# Mutating a nanobody against a YbjN domain-containing protein

Target, a YbjN domain-containing protein from Terriglobia (possibly a single domain of it): MKRLTLGVLLLLFLSVWGRSQECTSKVQGFLDHSGYAIKVLTPCQSWMATDVLSVPKGDGLSGVMLFAEGDDFVIVGTVIRTKAKLNLSSDLLDKLMHFNDDLTFVKVGIDRKGDLFIREELRADTVTAEQFKDSVKRIIAGSNKVYATLSE

Starting nanobody: EVQLVESGGGLVQAGGSLRLSCAASGRTDSIYMMGWFRQAPGKERTFVARIRWDSGSTYYADSVKGRFTISRDNAKNTVYLQMNSLKPEDTAIYYCAAKLREGLIDFKDYWGQGTQVTVSS

Here is the predicted structure of the unmutated complex.
């Protein structure tokens, strides 16, 4: 194994798309003061908390609060149900579409992996601790509503 | 999956201009952003410019700021790099890149084959 392994590790910690930064993260700062039980998934890029949502945990990252920080947006969200556990009907899809009309700032959808998610994206350059906390509250409340619909 | 095809490379004299194009095809509806990278002989590939697909927000490497302009045509799924005031140091293979959203916190990068830009003194 050549120098490529070390070089790859260095590239993983440096921004590839125009951000060259030390591990300085607004989200890490917000989470350090949150009181949540945080596990770092990728340094300065993604985190999880298992003690934030009251919905049942499922397979994978289902039912776990997830955070991500990119160059433009901060993501707060969760996978409500994975593709393997999801049984879509036209009635369910209609209800999911109405959630996007009913809920403020958050979106509900099916991602490219087929997973049902709820998330909010916040502007990375302007996001405050209060806005971040409010987003977490919206995701908690929204996830509860979506789970209630799935149980019907 | 997305395919990226660059065009517009070539040989140009120092101080000249060149316009690169990159057309995306395939699953283009999940493009999060597109950009340009370059690789000089014997060097690592480095960032040049990127543009957010929905907003059009741009960002440039310091070495090209003021000389290069990235732009997009969403209807054609095409990103452009207008390169002005070219220097011999700009000589490189230029790669188009696209970042696609795959899941809630998952993104994947796709790369073109590259196009050669040679700036003679």
């Amino acid at each position: 194994m050549k120098r490529l392994t070390l070089g790859v590790l260095l590239l993983l910690f440096l921004s590839v798309w125009g951000r060259s930064q030390e591990c300085t993260s607004k989200v890490q700062g917000f989470l350090d003061h949150s009181g949540y039980a945080i596990k770092v998934l990728t340094p300065c890029q993604s985190w999880m908390a298992t003690d934030v949502l009251s919905v049942p945990k499922g397979d994978g990252l289902s039912g776990v609060m997830l955070f991500a920080e990119g160059d433009d947006f901060v993501i707060v969200g969760t996978v409500i149900r994975t593709k393997a556990k999801l049984n879509l009907s036209s009635d369910l899809l209609d209800k999911l579409m109405h959630f996007n009309d009913d809920l403020t700032f958050v979106k509900v959808g099916i991602d490219r992996k087929g997973d049902l998610f709820i998330r909010e994206e916040l502007r990375a350059d302007t996001v405050t601790a209060e806005q971040f906390k409010d987003s977490v509250k919206r995701i908690i409340a929204g996830s509860n509503k979506v789970y209630a619909t799935l149980s019907e | 999956e997305v395919q990226l095809v660059e065009s517009g490379g070539g040989l140009v004299q120092a101080g000249g201009s060149l316009r690169l194009s990159c057309a995306a095809s395939g699953r283009t509806d999940s493009i999060y952003m597109m950009g340009w990278f370059r690789q000089a002989p014997g060097k690592e590939r480095t960032f040049v410019a990127r543009i957010r697909w929905d907003s059009g927000s741009t960002y440039y490497a310091d070495s090209v700021k003021g000389r290069f302009t990235i732009s997009r045509d969403n209807a054609k799924n095409t990103v452009y790099l207008q390169m002005n005031s070219l220097k011999p140091e700009d000589t490189a293979i230029y790669y188009c890149a696209a970042k696609l959203r795959e899941g809630l916190i998952d993104f994947k990068d796709y790369w073109g084959q590259g196009t050669q830009v040679t700036v003679s003194s």

In the starting model, the nanobody's CDR3 lay across target strands bearing Leu66, Ala68 and Ile75, with the target's Arg112, Lys113, Arg119 and Glu121 nearby. Framework and CDR residues surrounded Trp17 in one target loop, while CDR2 faced Asp71 and Asp72 in another.

The structures and binding outcomes described here were all computed, and none was measured. Each variant was built on and compared with the template, the best design up to that point. Numbering is sequential along each chain, and residues belong to the nanobody unless assigned to the target.

## I105R + D106N

In CDR3, Ile105 rested against target Leu66 and Ala68, and Asp106 formed a salt bridge with target Lys113. The variant came out far behind in the prediction. It could not be placed reliably on the target. Arginine probably suited the nonpolar patch poorly, while asparagine lacked the charge for the bridge.

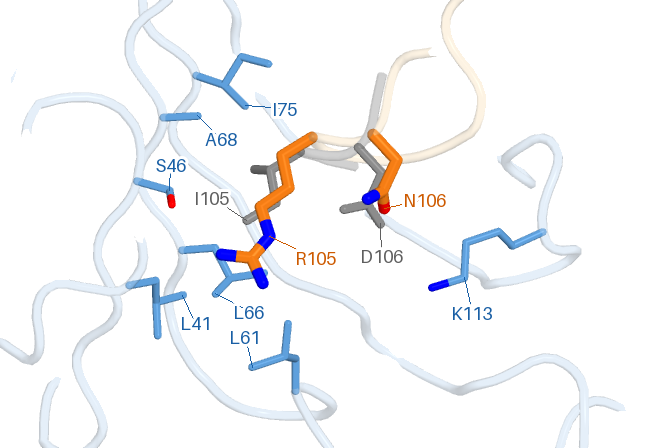
I105R + D106N near target Leu66, Ala68 and Lys113, with old side chains gray, new ones orange and target residues blue. Dashes in these pictures mark polar contacts in a single prediction; some don't hold up in repeat predictions, and the text doesn't count them.

## S30F + F107D

Ser30 in CDR1 touched target Arg112, and Phe107 in CDR3 lay against target Ile75. The pair was predicted to diminish binding. Phe30 still met the arginine, but Asp107 found no lasting partner. Arg101 also stopped leaning on target Arg119, and Leu104 lost its backbone hydrogen bond to target Asp111, suggesting that CDR3 had loosened.

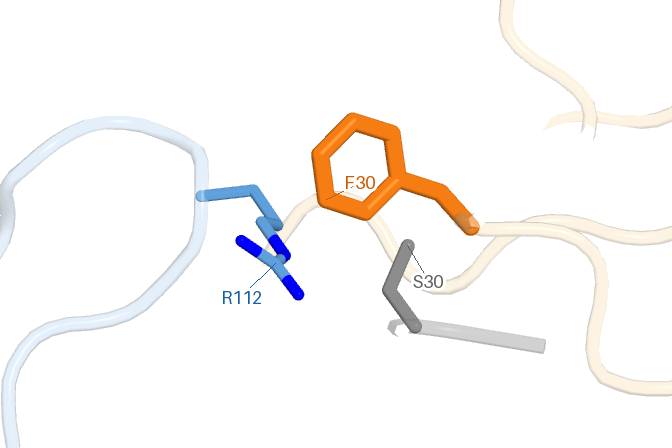
S30F beside target Arg112.

## R101K + D109V

In CDR3, Arg101 bridged to target Glu121 and lay against the like-charged target Arg119. Asp109 touched and hydrogen-bonded to target Trp17. This variant was predicted to bind worse, and its position on the target was uncertain. Valine's side chain cannot hydrogen-bond, and lysine may have been a poor substitute for arginine's broad, flat charged group.

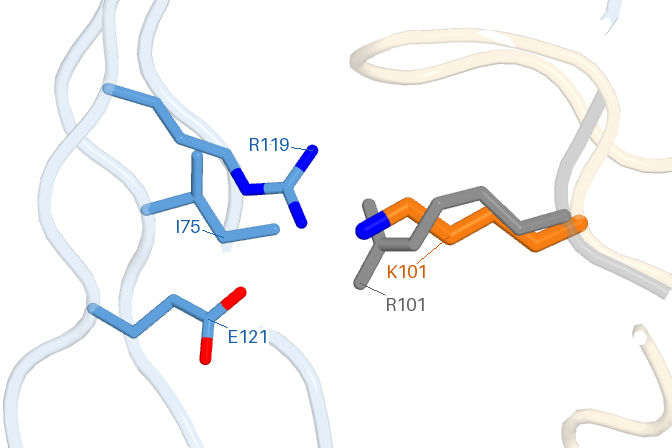
R101K with target Ile75, Arg119 and Glu121.

## Y32F + F107L

Tyr32 in CDR1 contacted target Phe73, and Phe107 contacted target Ile75. Together these mutations were computed to be unfavorable. Neither new residue held a steady contact. Leucine, though still hydrophobic, may have lacked the ring's reach, but its effect could not be separated from that of Y32F.

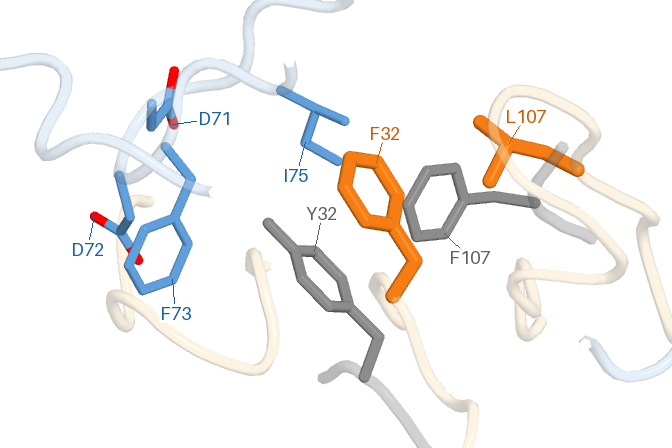
Y32F + F107L near target Asp71, Asp72, Phe73 and Ile75.

## Y59T + G103H

Tyr59 in CDR2 lay over target Gly18, while Gly103 in CDR3 only grazed target Asp111 and Lys113. The prediction put the variant behind the template and gave no dependable arrangement of the complex. Glycine may have provided a tight fit or a backbone turn that histidine could not match.

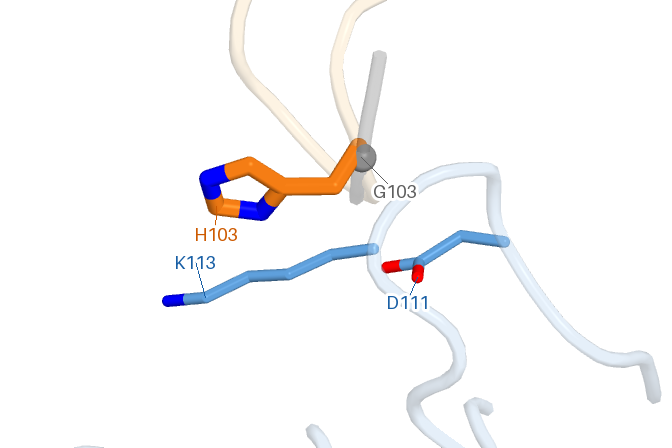
G103H beside target Asp111 and Lys113.

## R27P + A97V

Arg27 in CDR1 leaned on target Arg112 despite their like charges, and Ala97 in CDR3 touched target Trp17. Predicted binding was essentially unchanged, so the template stayed. Pro27 made no consistent contact, Val97 still met the tryptophan, and Asp106 settled against target Lys113. The Arg27 contact seemed dispensable, although opposing effects could have cancelled.

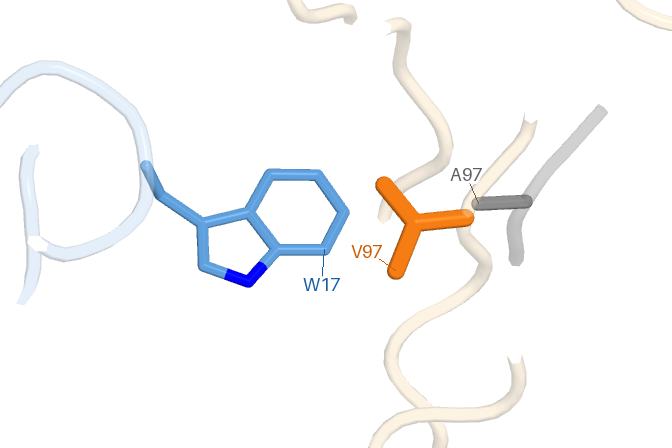
A97V beside target Trp17.

## Y59G + G103H

Tyr59, which covered target Gly18, lost its whole side chain, and histidine again replaced Gly103 near target Asp111 and Lys113. The variant was predicted to bind far worse, with no reliable placement. It differed from Y59T + G103H only at position 59, so glycine there appeared more costly than threonine, perhaps because it made the backbone too flexible.

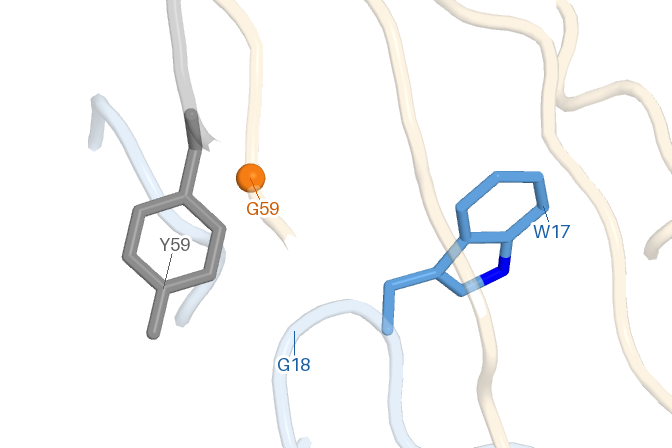
Y59G near target Trp17 and Gly18.

## E102P + L104E

In CDR3, Glu102 shared a backbone hydrogen bond with target Lys113. Leu104 nestled among target Leu66, Gly77, Thr78, Phe117 and Arg119, its backbone bonded to target Asp111. The mutations were computed to be strongly unfavorable, and no trustworthy binding geometry emerged. Proline restricts the backbone and lacks an amide hydrogen, while glutamate would probably have buried a charge in a largely nonpolar pocket.

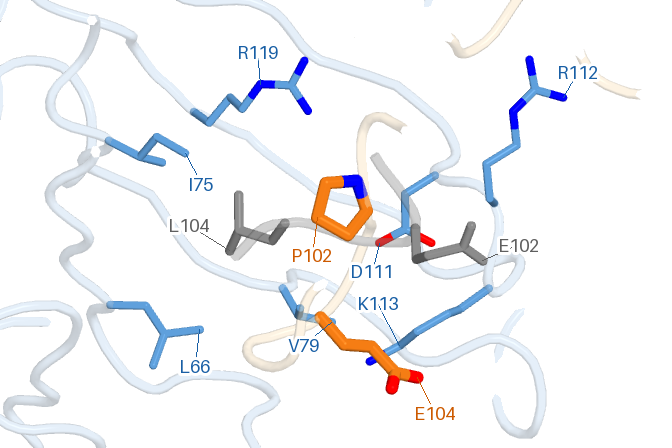
E102P + L104E overlaid on the template's pose, near target Leu66, Val79, Asp111, Lys113 and Arg119.

## Y32F + M33E

In CDR1, Tyr32 touched target Phe73 and Met33 touched target Trp17. This variant came out ahead in the prediction and became the template. Phe32 and Glu33 kept those partners. Leu104 gained contact with target Val79 but lost its backbone bond to target Asp111, and Arg27 no longer leaned on target Arg112.

Y32F had also appeared in a losing pair, so neither mutation could take sole credit. Glu33 may have balanced the nanobody's positive residues around the tryptophan, but the contacts did not clearly explain the gain.

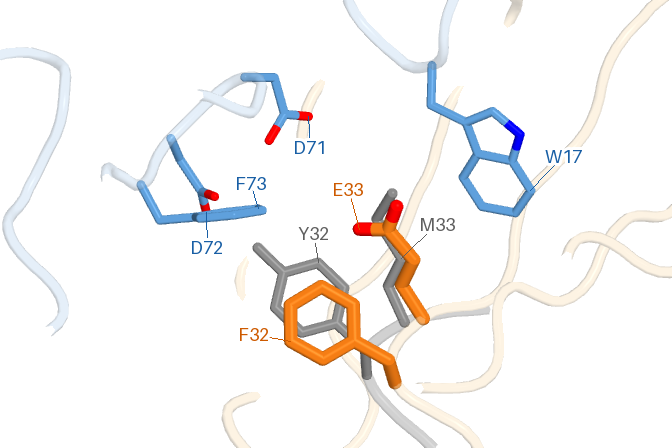
Y32F + M33E with target Trp17, Asp71, Asp72 and Phe73.

## D29W + E102Q

Asp29 in CDR1 formed a salt bridge with target Arg112, and Glu102 bonded to the backbone of target Lys113. The mutations were predicted to diminish binding. Trp29 only brushed the arginine, Gln102 made backbone bonds with both target residues, and Leu104 lost target Val79. Removing negative charge beside this basic loop may have outweighed the added bond.

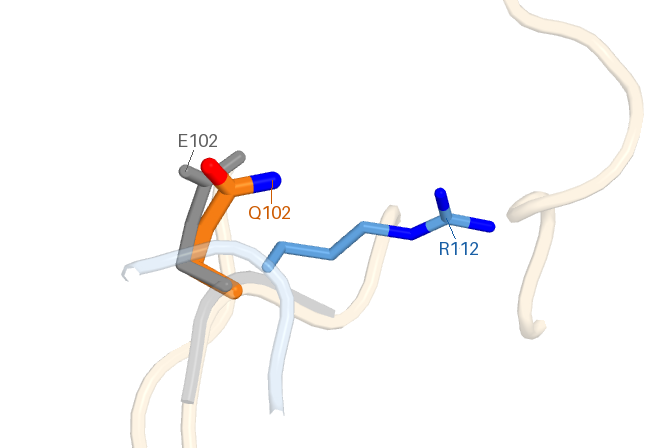
E102Q beside target Arg112.

## A98L + R101E

Ala98 in CDR3 made only glancing contact with target Trp17, while Arg101 paired with target Glu121 near target Arg119. The variant fell far behind in the prediction, and its docking was unresolved. Glutamate might have suited the target's arginine, but it probably turned the salt bridge into a repulsion. Leucine may also have crowded the base of CDR3.

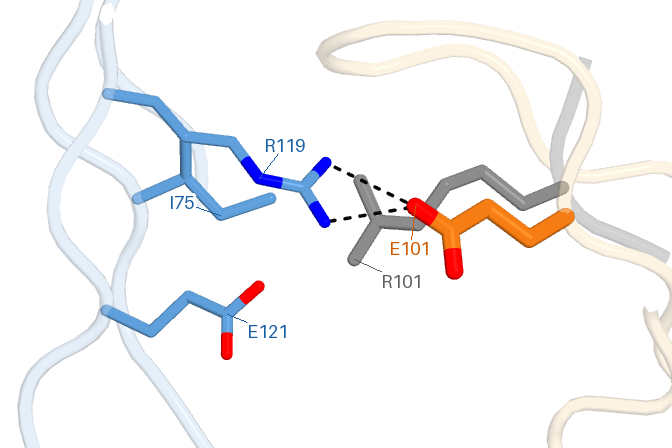
R101E with target Ile75, Arg119 and Glu121.

## S30A + Y59L

Ser30 touched target Arg112, and Tyr59 lay on target Gly18 and hydrogen-bonded to its backbone. The pair was predicted to boost binding, and both mutations were carried forward. Ala30 kept its contact, Leu59 met target Asp71 instead of the glycine, and Asp29 gained a backbone hydrogen bond to target Arg112. The tyrosine was evidently replaceable, and a better seating of CDR1, CDR2 or both may have produced the gain.

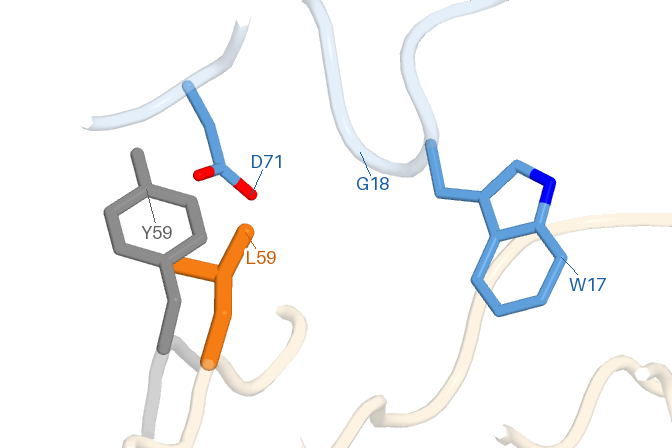
Y59L near target Trp17, Gly18 and Asp71.

## R52V + D109I

Arg52 in CDR2 bridged to target Asp71 and Asp72 and touched target Phe73, while Asp109 hydrogen-bonded to target Trp17. This variant was predicted to bind worse. Val52 scarcely reached target Asp72, and Ile109 had no stable partner. Hydrogen bonds from Asp29 to target Arg112 and from Lys99 to target Ser15 also disappeared. Nonpolar side chains apparently could not replace these polar links.

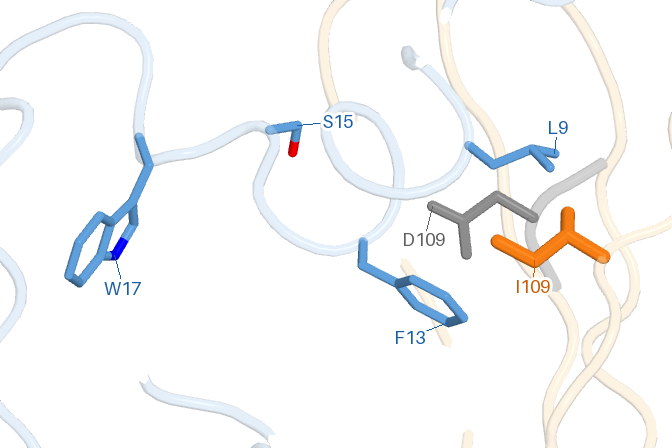
D109I near target Leu9, Phe13, Ser15 and Trp17.

## F32W + D109N

Phe32 lay against target Phe73, and Asp109 bonded to target Trp17. The combination was computed to be unfavorable. Both new residues still touched those partners, but Asn109 made no hydrogen bond, and Phe107 lost target Ile75. The neutral amide was probably a weaker acceptor than aspartate, and the larger Trp32 may have displaced Phe107.

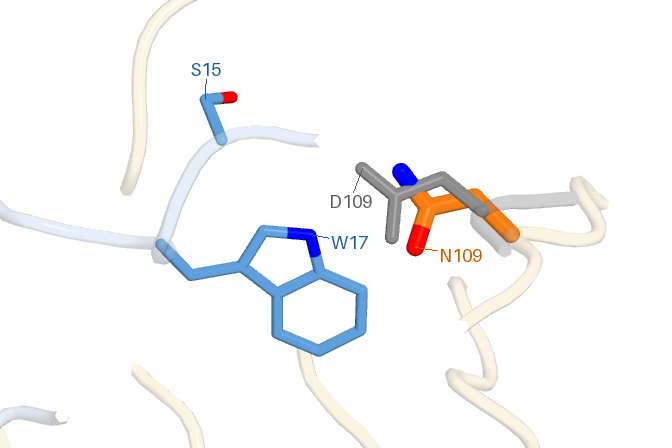
D109N beside target Ser15 and Trp17.

## R50L + K99S

Arg50 in CDR2 and Lys99 in CDR3 both flanked target Trp17. Arg50 also bridged to target Asp71 and Asp72, and Lys99 bonded to the backbone of target Ser15. Predicted binding diminished sharply, and the model offered no credible placement. The shorter, uncharged side chains probably gave up both the polar links and part of the tryptophan's enclosure.

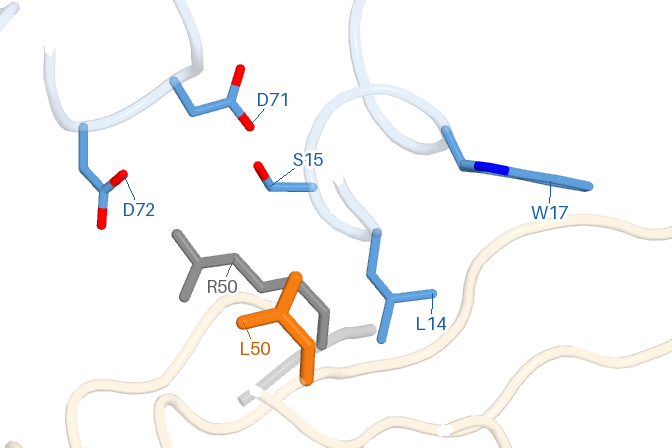
R50L with target Leu14, Ser15, Trp17, Asp71 and Asp72.

## R27E + S55T

Arg27 sat near the like-charged target Arg112, while Ser55 in CDR2 had no regular target contact. The variant was predicted to bind better and became the template. Neither Glu27 nor Thr55 touched the target consistently, and Asp29 lost its salt bridge to target Arg112, so direct contacts did not explain the result. Longer-range attraction to the basic loop was plausible, since merely removing the positive charge in R27P + A97V had brought no gain.

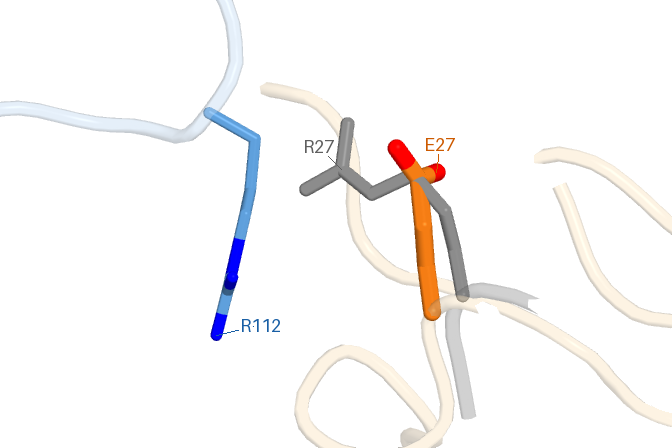
R27E near target Arg112.

## R50K + D109L

Arg50 touched target Trp17 and bridged to target Asp71 and Asp72, while Asp109 bonded to the same tryptophan. This pair came out behind in the prediction. Lys50 kept only the bridge to target Asp71, and Leu109 made no lasting contact. Phe47 lost target Trp17, and Arg52 and Leu59 lost their links to target Asp71. Positive charge alone seemed unable to sustain this network, although D109L may have contributed.

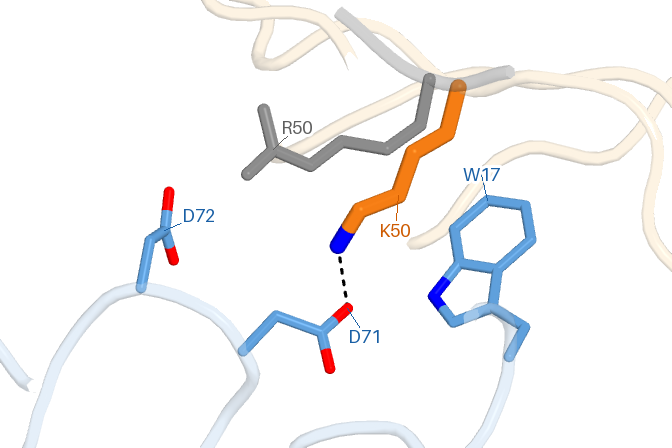
R50K with target Trp17, Asp71 and Asp72.

## G103Y + L104F

Gly103 skimmed target Asp111 and Lys113, and Leu104 sat among target Leu66, Gly77, Thr78, Val79 and Arg119. The variant was predicted to bind far worse.

Yet Tyr103 reached target Leu11 and Lys113, and Phe104 kept the pocket while adding target Phe117 and backbone bonds to target Asp111 and Arg119. Ile105 and Asp106 gained contacts too. However, target Lys113 lost its backbone bond with Glu102 and its salt bridge with Asp106. The bulky rings may have distorted CDR3, though the contacts did not account for so large a drop.

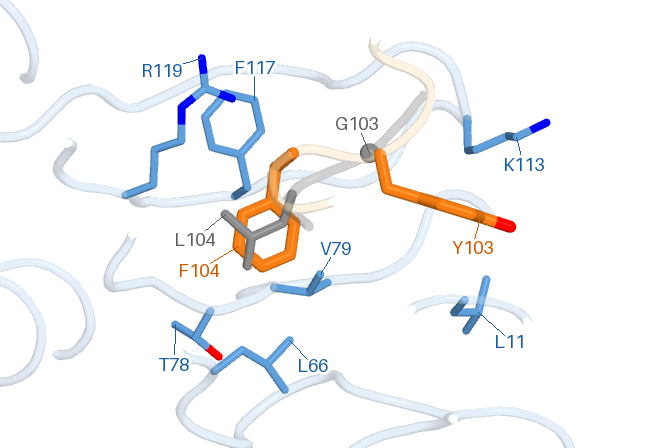
G103Y + L104F near target Leu11, Leu66, Val79, Lys113, Phe117 and Arg119.

## The final design

The best design carried R27E + S30A + Y32F + M33E + S55T + Y59L. It came out far ahead of the starting nanobody in the prediction, with a confidently modelled interface. CDR3 was unchanged in sequence, and in this model it also contacted target Leu12, Phe13 and Leu14.

Final nanobody: EVQLVESGGGLVQAGGSLRLSCAASGETDAIFEMGWFRQAPGKERTFVARIRWDTGSTLYADSVKGRFTISRDNAKNTVYLQMNSLKPEDTAIYYCAAKLREGLIDFKDYWGQGTQVTVSS

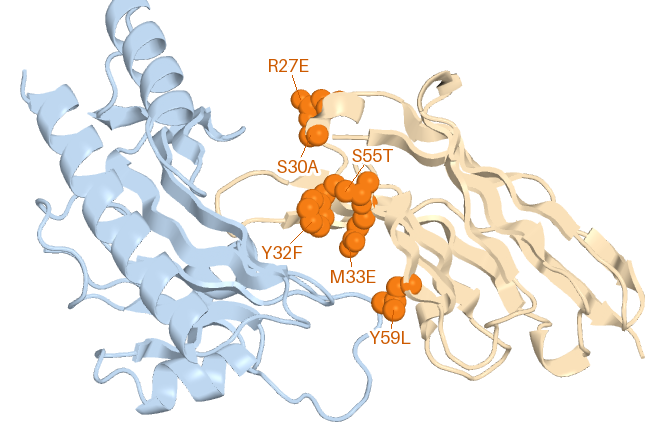
The final complex, with the target pale blue, the nanobody pale orange and side chains that differ from the start as orange spheres.

## What this target wants from a binder

The predictions favored a hydrophobic CDR3 over the target's strands: Leu104 between target Leu66, Val79 and Arg119, Ile105 on target Leu66 and Ala68, and Phe107 on target Ile75. Around it they favored a small Gly103, Arg101 paired with target Glu121, and a hold on target Lys113 through Asp106 and the Glu102 backbone.

At target Trp17, the preferred designs supplied an enclosure that included Phe37, Phe47, Arg50 and Lys99, plus a hydrogen bond from Asp109. Every variant that replaced this aspartate fell behind. Target Asp71 and Asp72 were best matched by arginines at positions 50 and 52.

The predicted gains came from CDR1 and CDR2, with glutamates at 27 and 33, alanine at 30, phenylalanine at 32, threonine at 55 and leucine at 59. Because mutations came in pairs, these individual preferences remained inferences. The predictions disfavored charges at the hydrophobic CDR3 positions, bulky residues at 103, and the loss of the central salt bridges and hydrogen bonds, even when new contacts appeared in their place.